# A nanobody against the helical face of a monooxygenase

A lone tryptophan was the only aromatic residue in the site, a largely helical patch on an antibiotic biosynthesis monooxygenase from Pseudonocardiaceae. The binder was a nanobody that met this patch with both CDR and framework residues. All structures and outcomes here were computed rather than measured, so they are plausible predictions that remain untested.

Target sequence: MPHGRCVIYSFAGDEQEMIAKAKAGVLPLMQAQPGYLAYGVMTQEGKIISMSAWASQAEAEAADEVARQWAKDNIDATVLERFVGEYAWLDIGQQ

Starting nanobody: QWQLVESGGGLVQAGGSLRLSCTASGFIVSERVIGWYRQTAGNEREWVAFIYPNGYTLYADSVKGRFTISRDNAKNTVYLQMNSLKPEDTAVYYCAAYDEDTRRWSWGQGTPVTVSS

Co-folded model of the target and the binder:
Amino acid sequence: MPHGRCVIYSFAGDEQEMIAKAKAGVLPLMQAQPGYLAYGVMTQEGKIISMSAWASQAEAEAADEVARQWAKDNIDATVLERFVGEYAWLDIGQQ
Amino acid sequence: QWQLVESGGGLVQAGGSLRLSCTASGFIVSERVIGWYRQTAGNEREWVAFIYPNGYTLYADSVKGRFTISRDNAKNTVYLQMNSLKPEDTAVYYCAAYDEDTRRWSWGQGTPVTVSS
Repeated sequence: MPHGRCVIYSFAGDEQEMIAKAKAGVLPLMQAQPGYLAYGVMTQEGKIISMSAWASQAEAEAADEVARQWAKDNIDATVLERFVGEYAWLDIGQQ
Repeated sequence: QWQLVESGGGLVQAGGSLRLSCTASGFIVSERVIGWYRQTAGNEREWVAFIYPNGYTLYADSVKGRFTISRDNAKNTVYLQMNSLKPEDTAVYYCAAYDEDTRRWSWGQGTPVTVSS
């Protein structure tokens, strides 16, 4: 079953700049990790919500390490909440 | 066509050092996110290090303080300096570069490294 990782951060600074920095800086890293299924970032009310889907728990945890290392140095943000779990179901739409 | 060619792998004793090279053609290394991965038989590729266009570097915890990623833009080449090598560093090492236009990684064919105890 696919596994999800969702991390909510508080942030400071320009929202558009932060979104662009995450897309250029971390999206490629997630795409390189084994088991990659999907990744998205959204913001709301000074929060960054980072959500990803992985083929297994181990792969989700490995990807979490890469993302955490990047975020520590590149986003002036504090982890508010962290969720890791198995999807009861996941359906990703087509283009 | 993007190409990446790794070299510098070989056999080394534990505690020793090696420098891997990745020479690129078809793109400029200083304009891309470039990384090193490694793979042992029966396992998935494991992330080692990334270098970004602005020179920022990122390392896996297992190699921090021992490995250094760098580049020589005049030679269009990225390096992985591996010091204090351990038997668990034995793997085939792959260089990879991210193509933002296709949103895909291009991979080299790999260079084997064996660290004997």

Residues are numbered sequentially along each chain, without an antibody numbering scheme. Every change was made in the binder, and each mutant was built from the running best and compared with it.

## The aromatic contacts of CDR2 and CDR3 and their neighbours

The first mutant had phenylalanine in place of Tyr98, a CDR3 residue that lay against target Pro28 and Gln31 and hydrogen-bonded to the latter. The predicted effect was negative. No reliable pose emerged, suggesting that the ring alone could not make up for the lost polar contact.

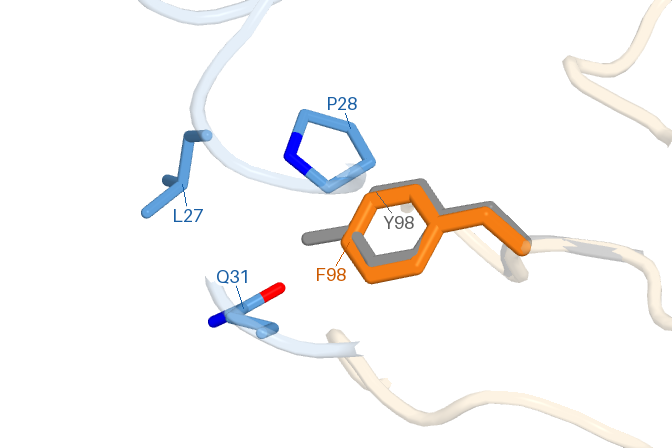
Phenylalanine (orange) in place of Tyr98 (gray), laid onto the earlier pose, with target Leu27, Pro28 and Gln31 (blue). The close-ups each come from a single predicted structure, whose polar contacts are dashed; a bond that most other predictions lack is treated as absent in the text.

Next came phenylalanine in place of Tyr52 in CDR2. The tyrosine had rested on target Gly25 and Leu29, hydrogen-bonding to the Gly25 backbone and to Trp70. The predicted effect was positive, and this mutant became the running best. Phe52 kept the packing without the hydrogen bonds, while binder Tyr37 gained packing against target Gln33. Perhaps the hydroxyl's bonds had not repaid the cost of removing it from water.

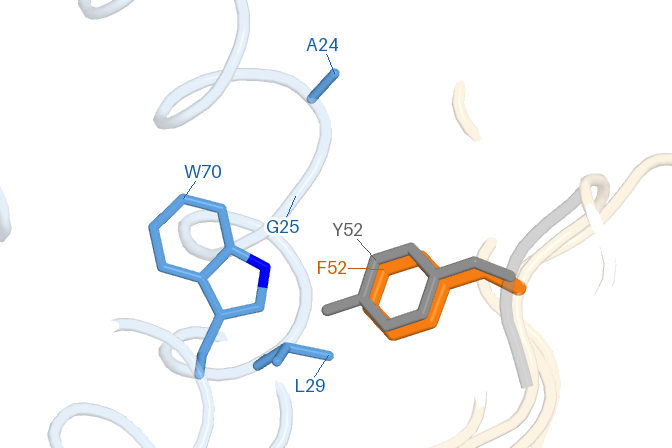
Phenylalanine in place of Tyr52, with target Ala24, Gly25, Leu29 and Trp70.

Aspartate in place of Asn54 altered a CDR2 residue that had no lasting contact with the target. This had a negative predicted effect. The aspartate made no lasting contact either, so the contacts did not explain the result.

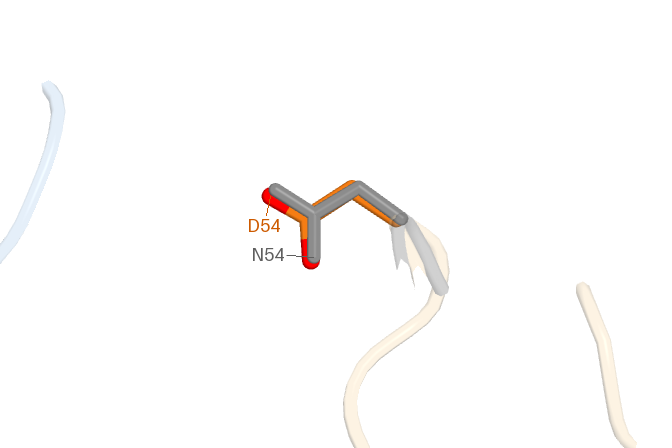
Aspartate in place of Asn54, with the old binder laid onto the new pose and no target residue close enough to draw.

A double mutant in CDR3 carried serine in place of Arg103 and leucine in place of Trp105. Arg103 had only grazed target Leu27 and Gln31, whereas Trp105 had covered target Pro28, Gln31 and Ala32 and hydrogen-bonded to the Pro28 backbone. The predicted effect was strongly negative, and the binder could not be placed with confidence. Losing the indole was a likely cause, although the changes were not separated.

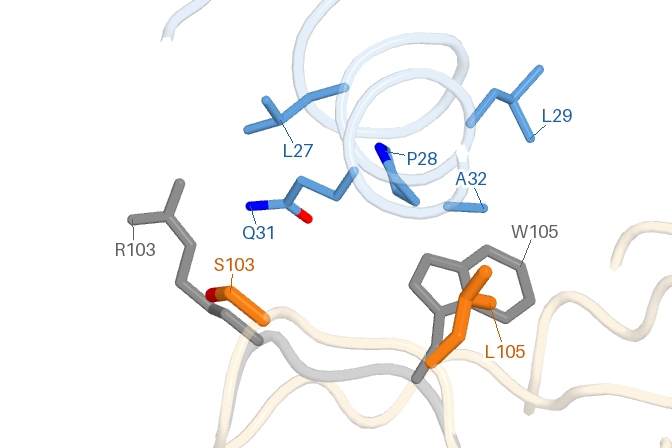
Serine in place of Arg103 and leucine in place of Trp105, laid onto the earlier pose, with target Pro28, Gln31 and Ala32.

Arginine in place of Tyr98 was then paired with glutamine in place of Arg103. In the running best, the tyrosine touched target Pro28 and bonded to Gln31, while Arg103 brushed the edge of the site. The pair had a large negative predicted effect and left the pose uncertain. Either change, or their combination, could have been responsible.

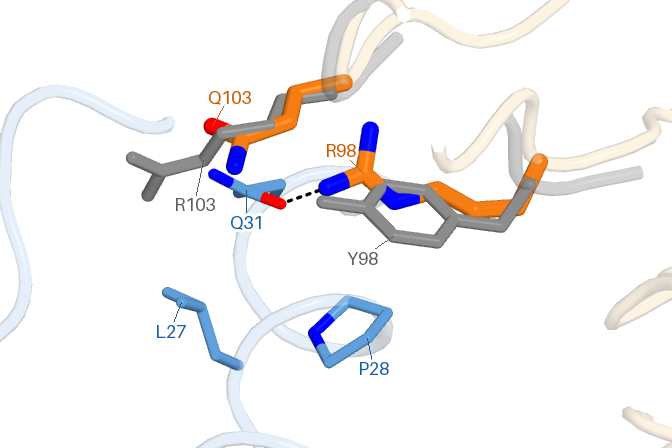
Arginine in place of Tyr98 and glutamine in place of Arg103, with target Leu27, Pro28 and Gln31.

Isoleucine in place of Tyr98 put a branched hydrocarbon where the phenol had met target Pro28 and Gln31. The predicted effect was sharply negative. No dependable pose was found, plausibly because isoleucine had neither the reach nor the polar tip to engage the glutamine.

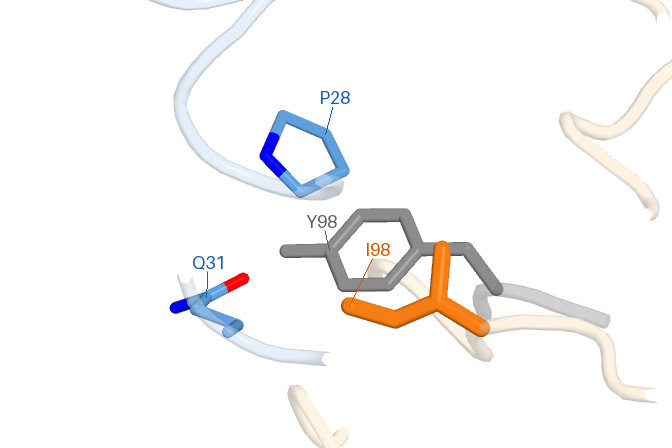
Isoleucine in place of Tyr98, laid onto the earlier pose, with target Pro28 and Gln31.

Tyrosine in place of Trp105 exchanged the ring system lying over target Pro28, Gln31 and Ala32. The predicted effect was negative by a wide margin, with no settled pose. Aromatic character was apparently insufficient: an indole is broader than a phenol and holds its hydrogen-bond donor in a different place.

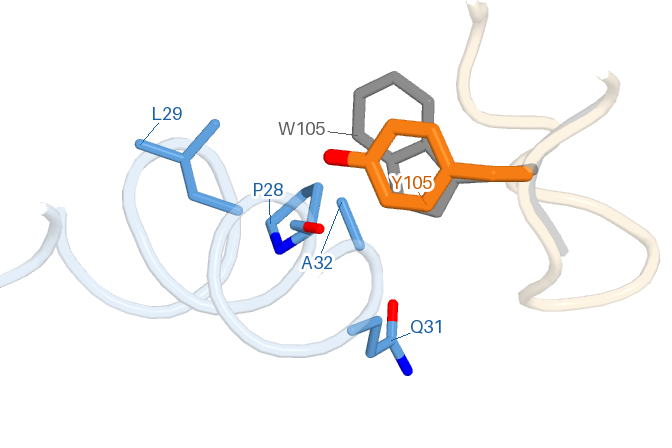
Tyrosine in place of Trp105, laid onto the earlier pose, with target Pro28, Leu29, Gln31 and Ala32.

## The flanks of CDR2 and the Pro28 patch

Valine in place of Tyr59 changed a CDR2 residue that only skimmed target Gln69. A strongly negative predicted effect followed, and the pose became unreliable. So faint a contact hardly explained this, but the tyrosine may have supported the nanobody's own structure.

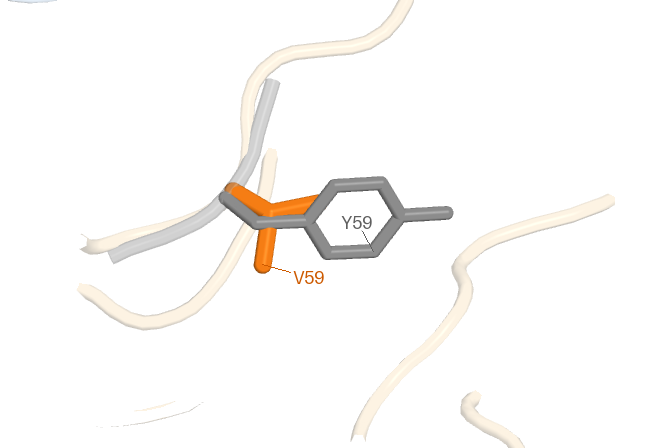
Valine in place of Tyr59, with no target residue close enough to draw.

With valine in place of Trp105, a small side chain replaced the one that spanned target Pro28, Gln31 and Ala32. The predicted effect was heavily negative. The complex was poorly defined, probably because valine could neither cover that surface nor offer a side-chain hydrogen bond to the target backbone.

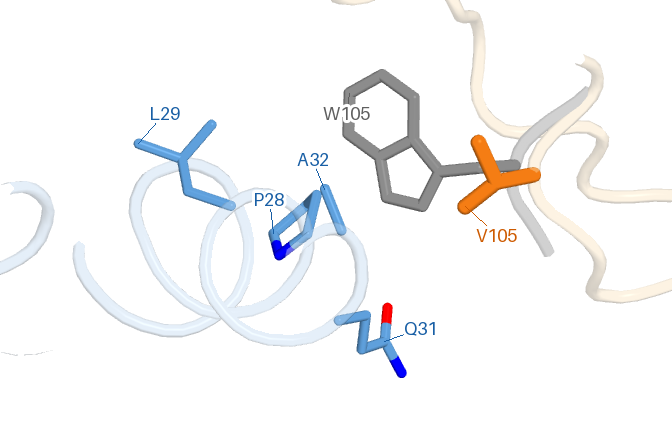
Valine in place of Trp105, laid onto the earlier pose, with target Pro28, Leu29, Gln31 and Ala32.

Another mutant had threonine in place of Leu58, which nestled against target Gln69 and Trp70. Its predicted effect was strongly negative, and no trustworthy pose resulted. The shorter, more polar side chain may have left the target's tryptophan poorly covered.

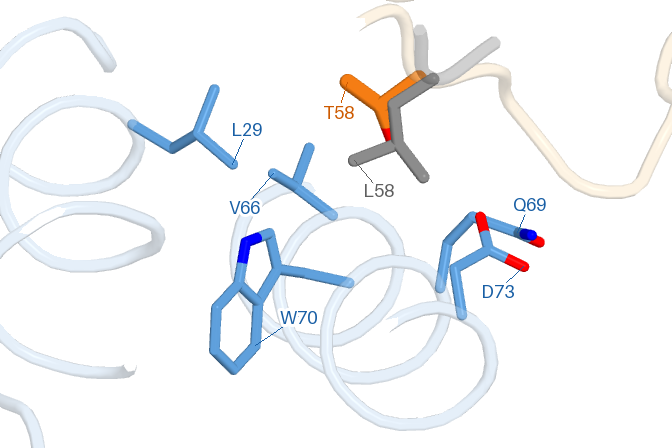
Threonine in place of Leu58, with target Val66, Gln69, Trp70 and Asp73.

Glycine in place of Phe50 removed the CDR2 side chain that pressed on target Leu29. The predicted effect was large and negative. The binder found no convincing position, as might happen if the change opened a hydrophobic cavity and loosened the backbone.

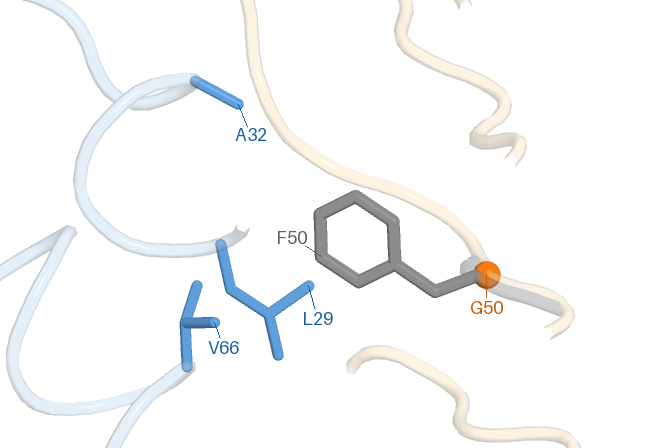
Glycine in place of Phe50, laid onto the earlier pose, with target Leu29, Ala32 and Val66.

Tyrosine in place of Leu58 brought a ring to the position beside target Gln69 and Trp70. Here the predicted effect was severely negative, with the pose in doubt. Taken with the threonine result, this suggested a space suited to a nonpolar side chain of about leucine's size.

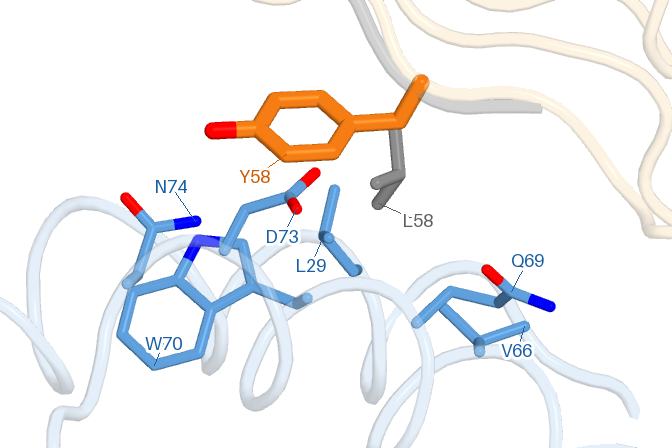
Tyrosine in place of Leu58, laid onto the earlier pose, with target Val66, Gln69, Trp70 and Asp73.

## CDR1 and the contacts along the helices

Isoleucine in place of Val33 lengthened a CDR1 side chain that just reached target Leu29. The predicted effect was positive, and Ile33 joined Phe52 in the running best. The new residue sat against target Pro28, so its extra carbon probably closed a small gap.

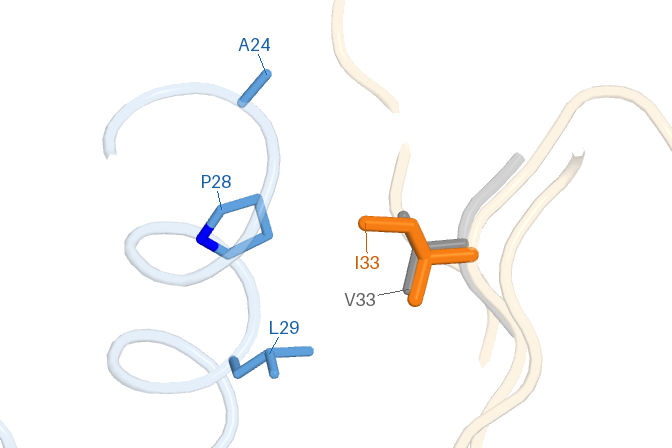
Isoleucine in place of Val33, with target Ala24, Pro28 and Leu29.

Threonine in place of Tyr98 kept a hydroxyl at the position that touched target Pro28 and bonded to Gln31. The predicted effect proved strongly negative, and no firm pose emerged. A hydroxyl so near the backbone presumably could not reach the same partner.

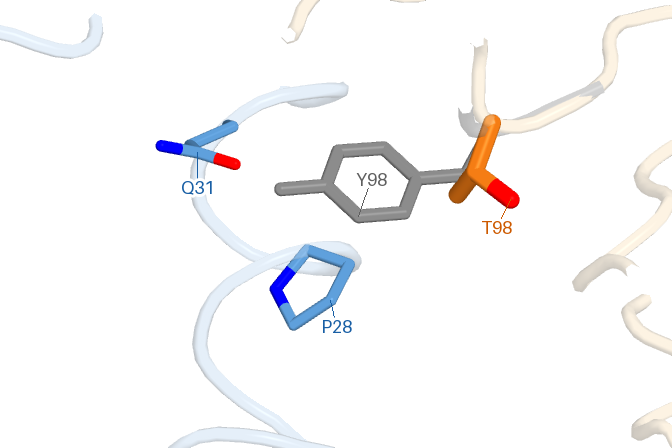
Threonine in place of Tyr98, laid onto the earlier pose, with target Pro28 and Gln31.

Threonine in place of Phe50 exchanged the ring on target Leu29 for a small polar group. This carried a large negative predicted effect. The binder adopted a different pose, with its Thr50 against target Ala24. As with glycine, the result implied that hydrophobic bulk here helped hold the original arrangement.

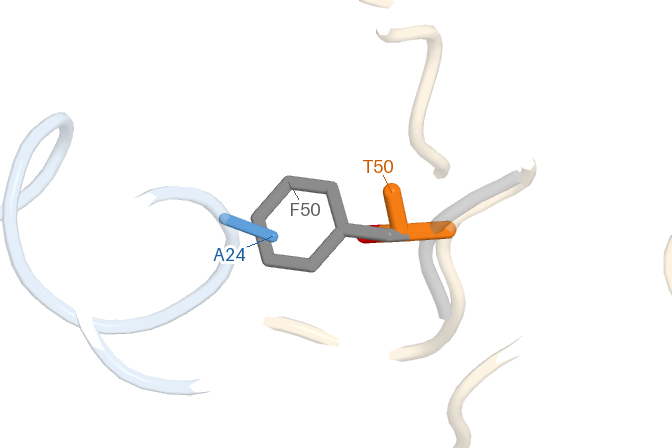
Threonine in place of Phe50, with the old binder laid onto the new pose and target Ala24 shown.

Lysine in place of Tyr56 altered a CDR2 residue that leaned on target Asp73 and Asn74 and hydrogen-bonded to them. The predicted effect was sharply negative, leaving no credible pose. Although lysine can pair with aspartate, its flexible chain was probably a poor substitute for a rigid ring with a well-placed hydroxyl.

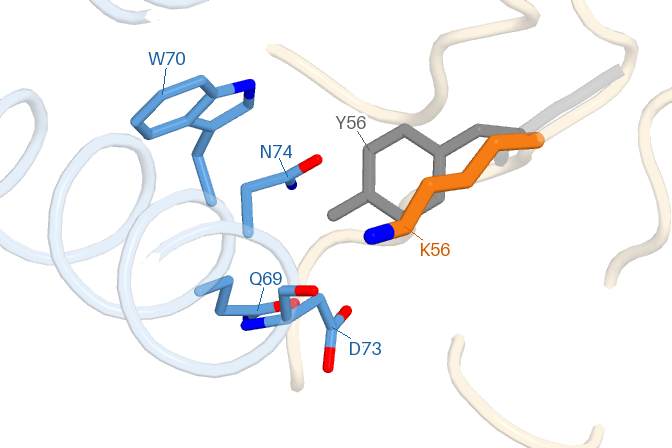
Lysine in place of Tyr56, laid onto the earlier pose, with target Gln69, Trp70, Asp73 and Asn74.

Threonine in place of binder Ile28 came together with aspartate in place of Asn54. Neither original residue consistently touched the target. The predicted effect was about neutral, and the running best was retained. The new residues also lacked steady contacts, leaving it unclear why aspartate fared differently in this setting.

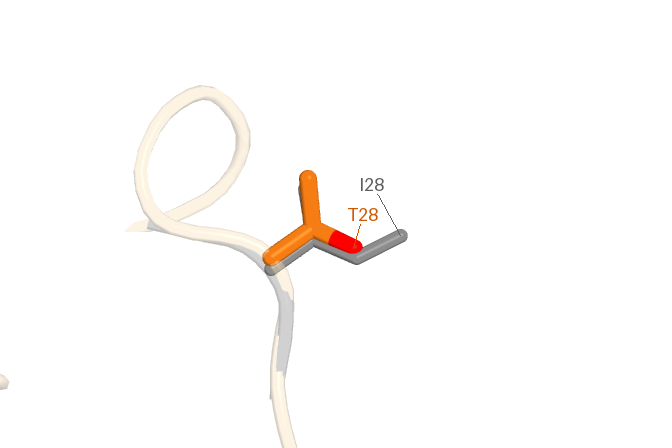
Threonine in place of binder Ile28, with no target residue close enough to draw.

Methionine in place of binder Ile34 was combined with arginine in place of Tyr98. The isoleucine had no regular target contact, while the tyrosine met target Pro28 and Gln31. Together they had a positive predicted effect, and both entered the running best. Arg98 preserved the packing on target Pro28 and the hydrogen bond to Gln31, as suits a long side chain with a polar tip. Met34 made no stable target contact and may have acted within the nanobody. The earlier arginine mutant differed at binder positions 33, 34 and 103, so no single change could be credited.

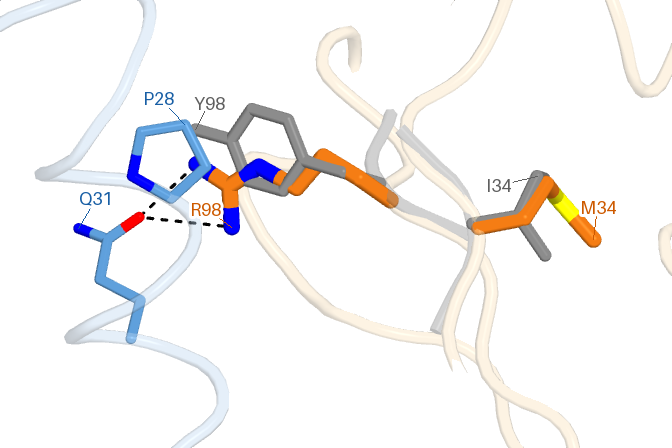
Methionine in place of binder Ile34 and arginine in place of Tyr98, with target Pro28 and Gln31.

Valine in place of Phe52 put a smaller hydrophobic group where the ring lay over target Gly25 and Leu29. The predicted effect was strongly negative, and the binder's placement became uncertain. Glycine leaves a helix surface open, and a flat ring probably covered it in a way valine could not.

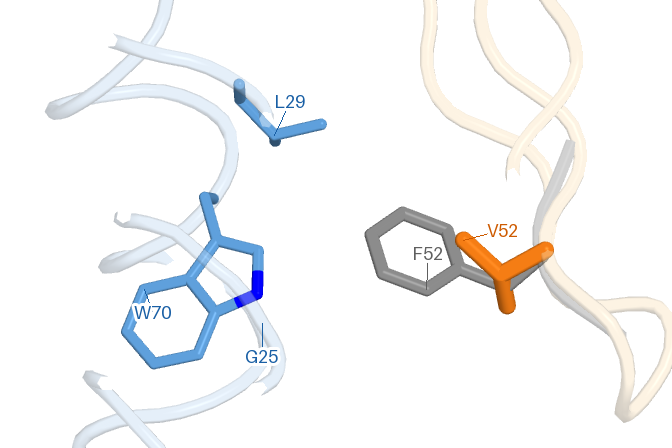
Valine in place of Phe52, laid onto the earlier pose, with target Gly25, Leu29 and Trp70.

## The whole interface

The best design overall carried Ile33, Met34, Phe52 and Arg98. Relative to the start, their combined predicted effect was strongly positive, and the interface was modelled with confidence.

Final nanobody: QWQLVESGGGLVQAGGSLRLSCTASGFIVSERIMGWYRQTAGNEREWVAFIFPNGYTLYADSVKGRFTISRDNAKNTVYLQMNSLKPEDTAVYYCAARDEDTRRWSWGQGTPVTVSS

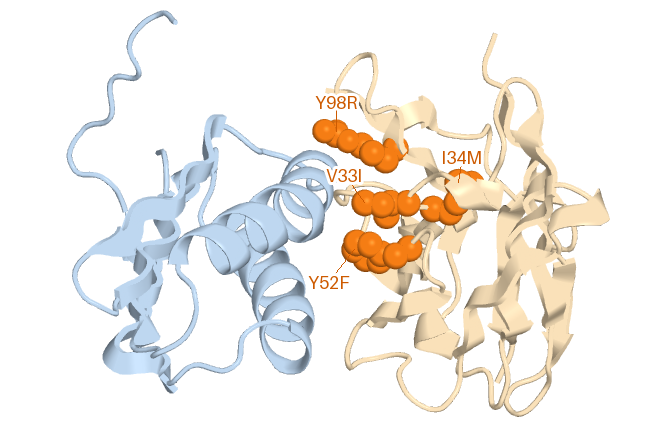
The final complex, with the target pale blue, the binder pale orange and the side chains that differ from the start as orange spheres.

Along the target helix from Gly25 to Ala32, the predictions favored close, largely nonpolar coverage. That meant phenylalanines at binder positions 50 and 52 over target Leu29, and isoleucine at binder position 33 against target Pro28. Binder position 105 did best with tryptophan, which joined broad packing to a backbone hydrogen bond. Position 98 suited a long side chain able to bond to target Gln31, either tyrosine or, in the final sequence context, arginine.

Around target Trp70, the predictions favored binder Leu58 for its fit and Tyr56 for its bonds to target Asp73 and Asn74. Framework residues, including Tyr37, Trp47, Asp61 and Lys64, also contacted the target but were never varied. The predictions argued against shrinking the contacting aromatics, making binder position 58 bulkier or more polar, and assuming that a residue with little target contact, such as binder Tyr59, was free to change.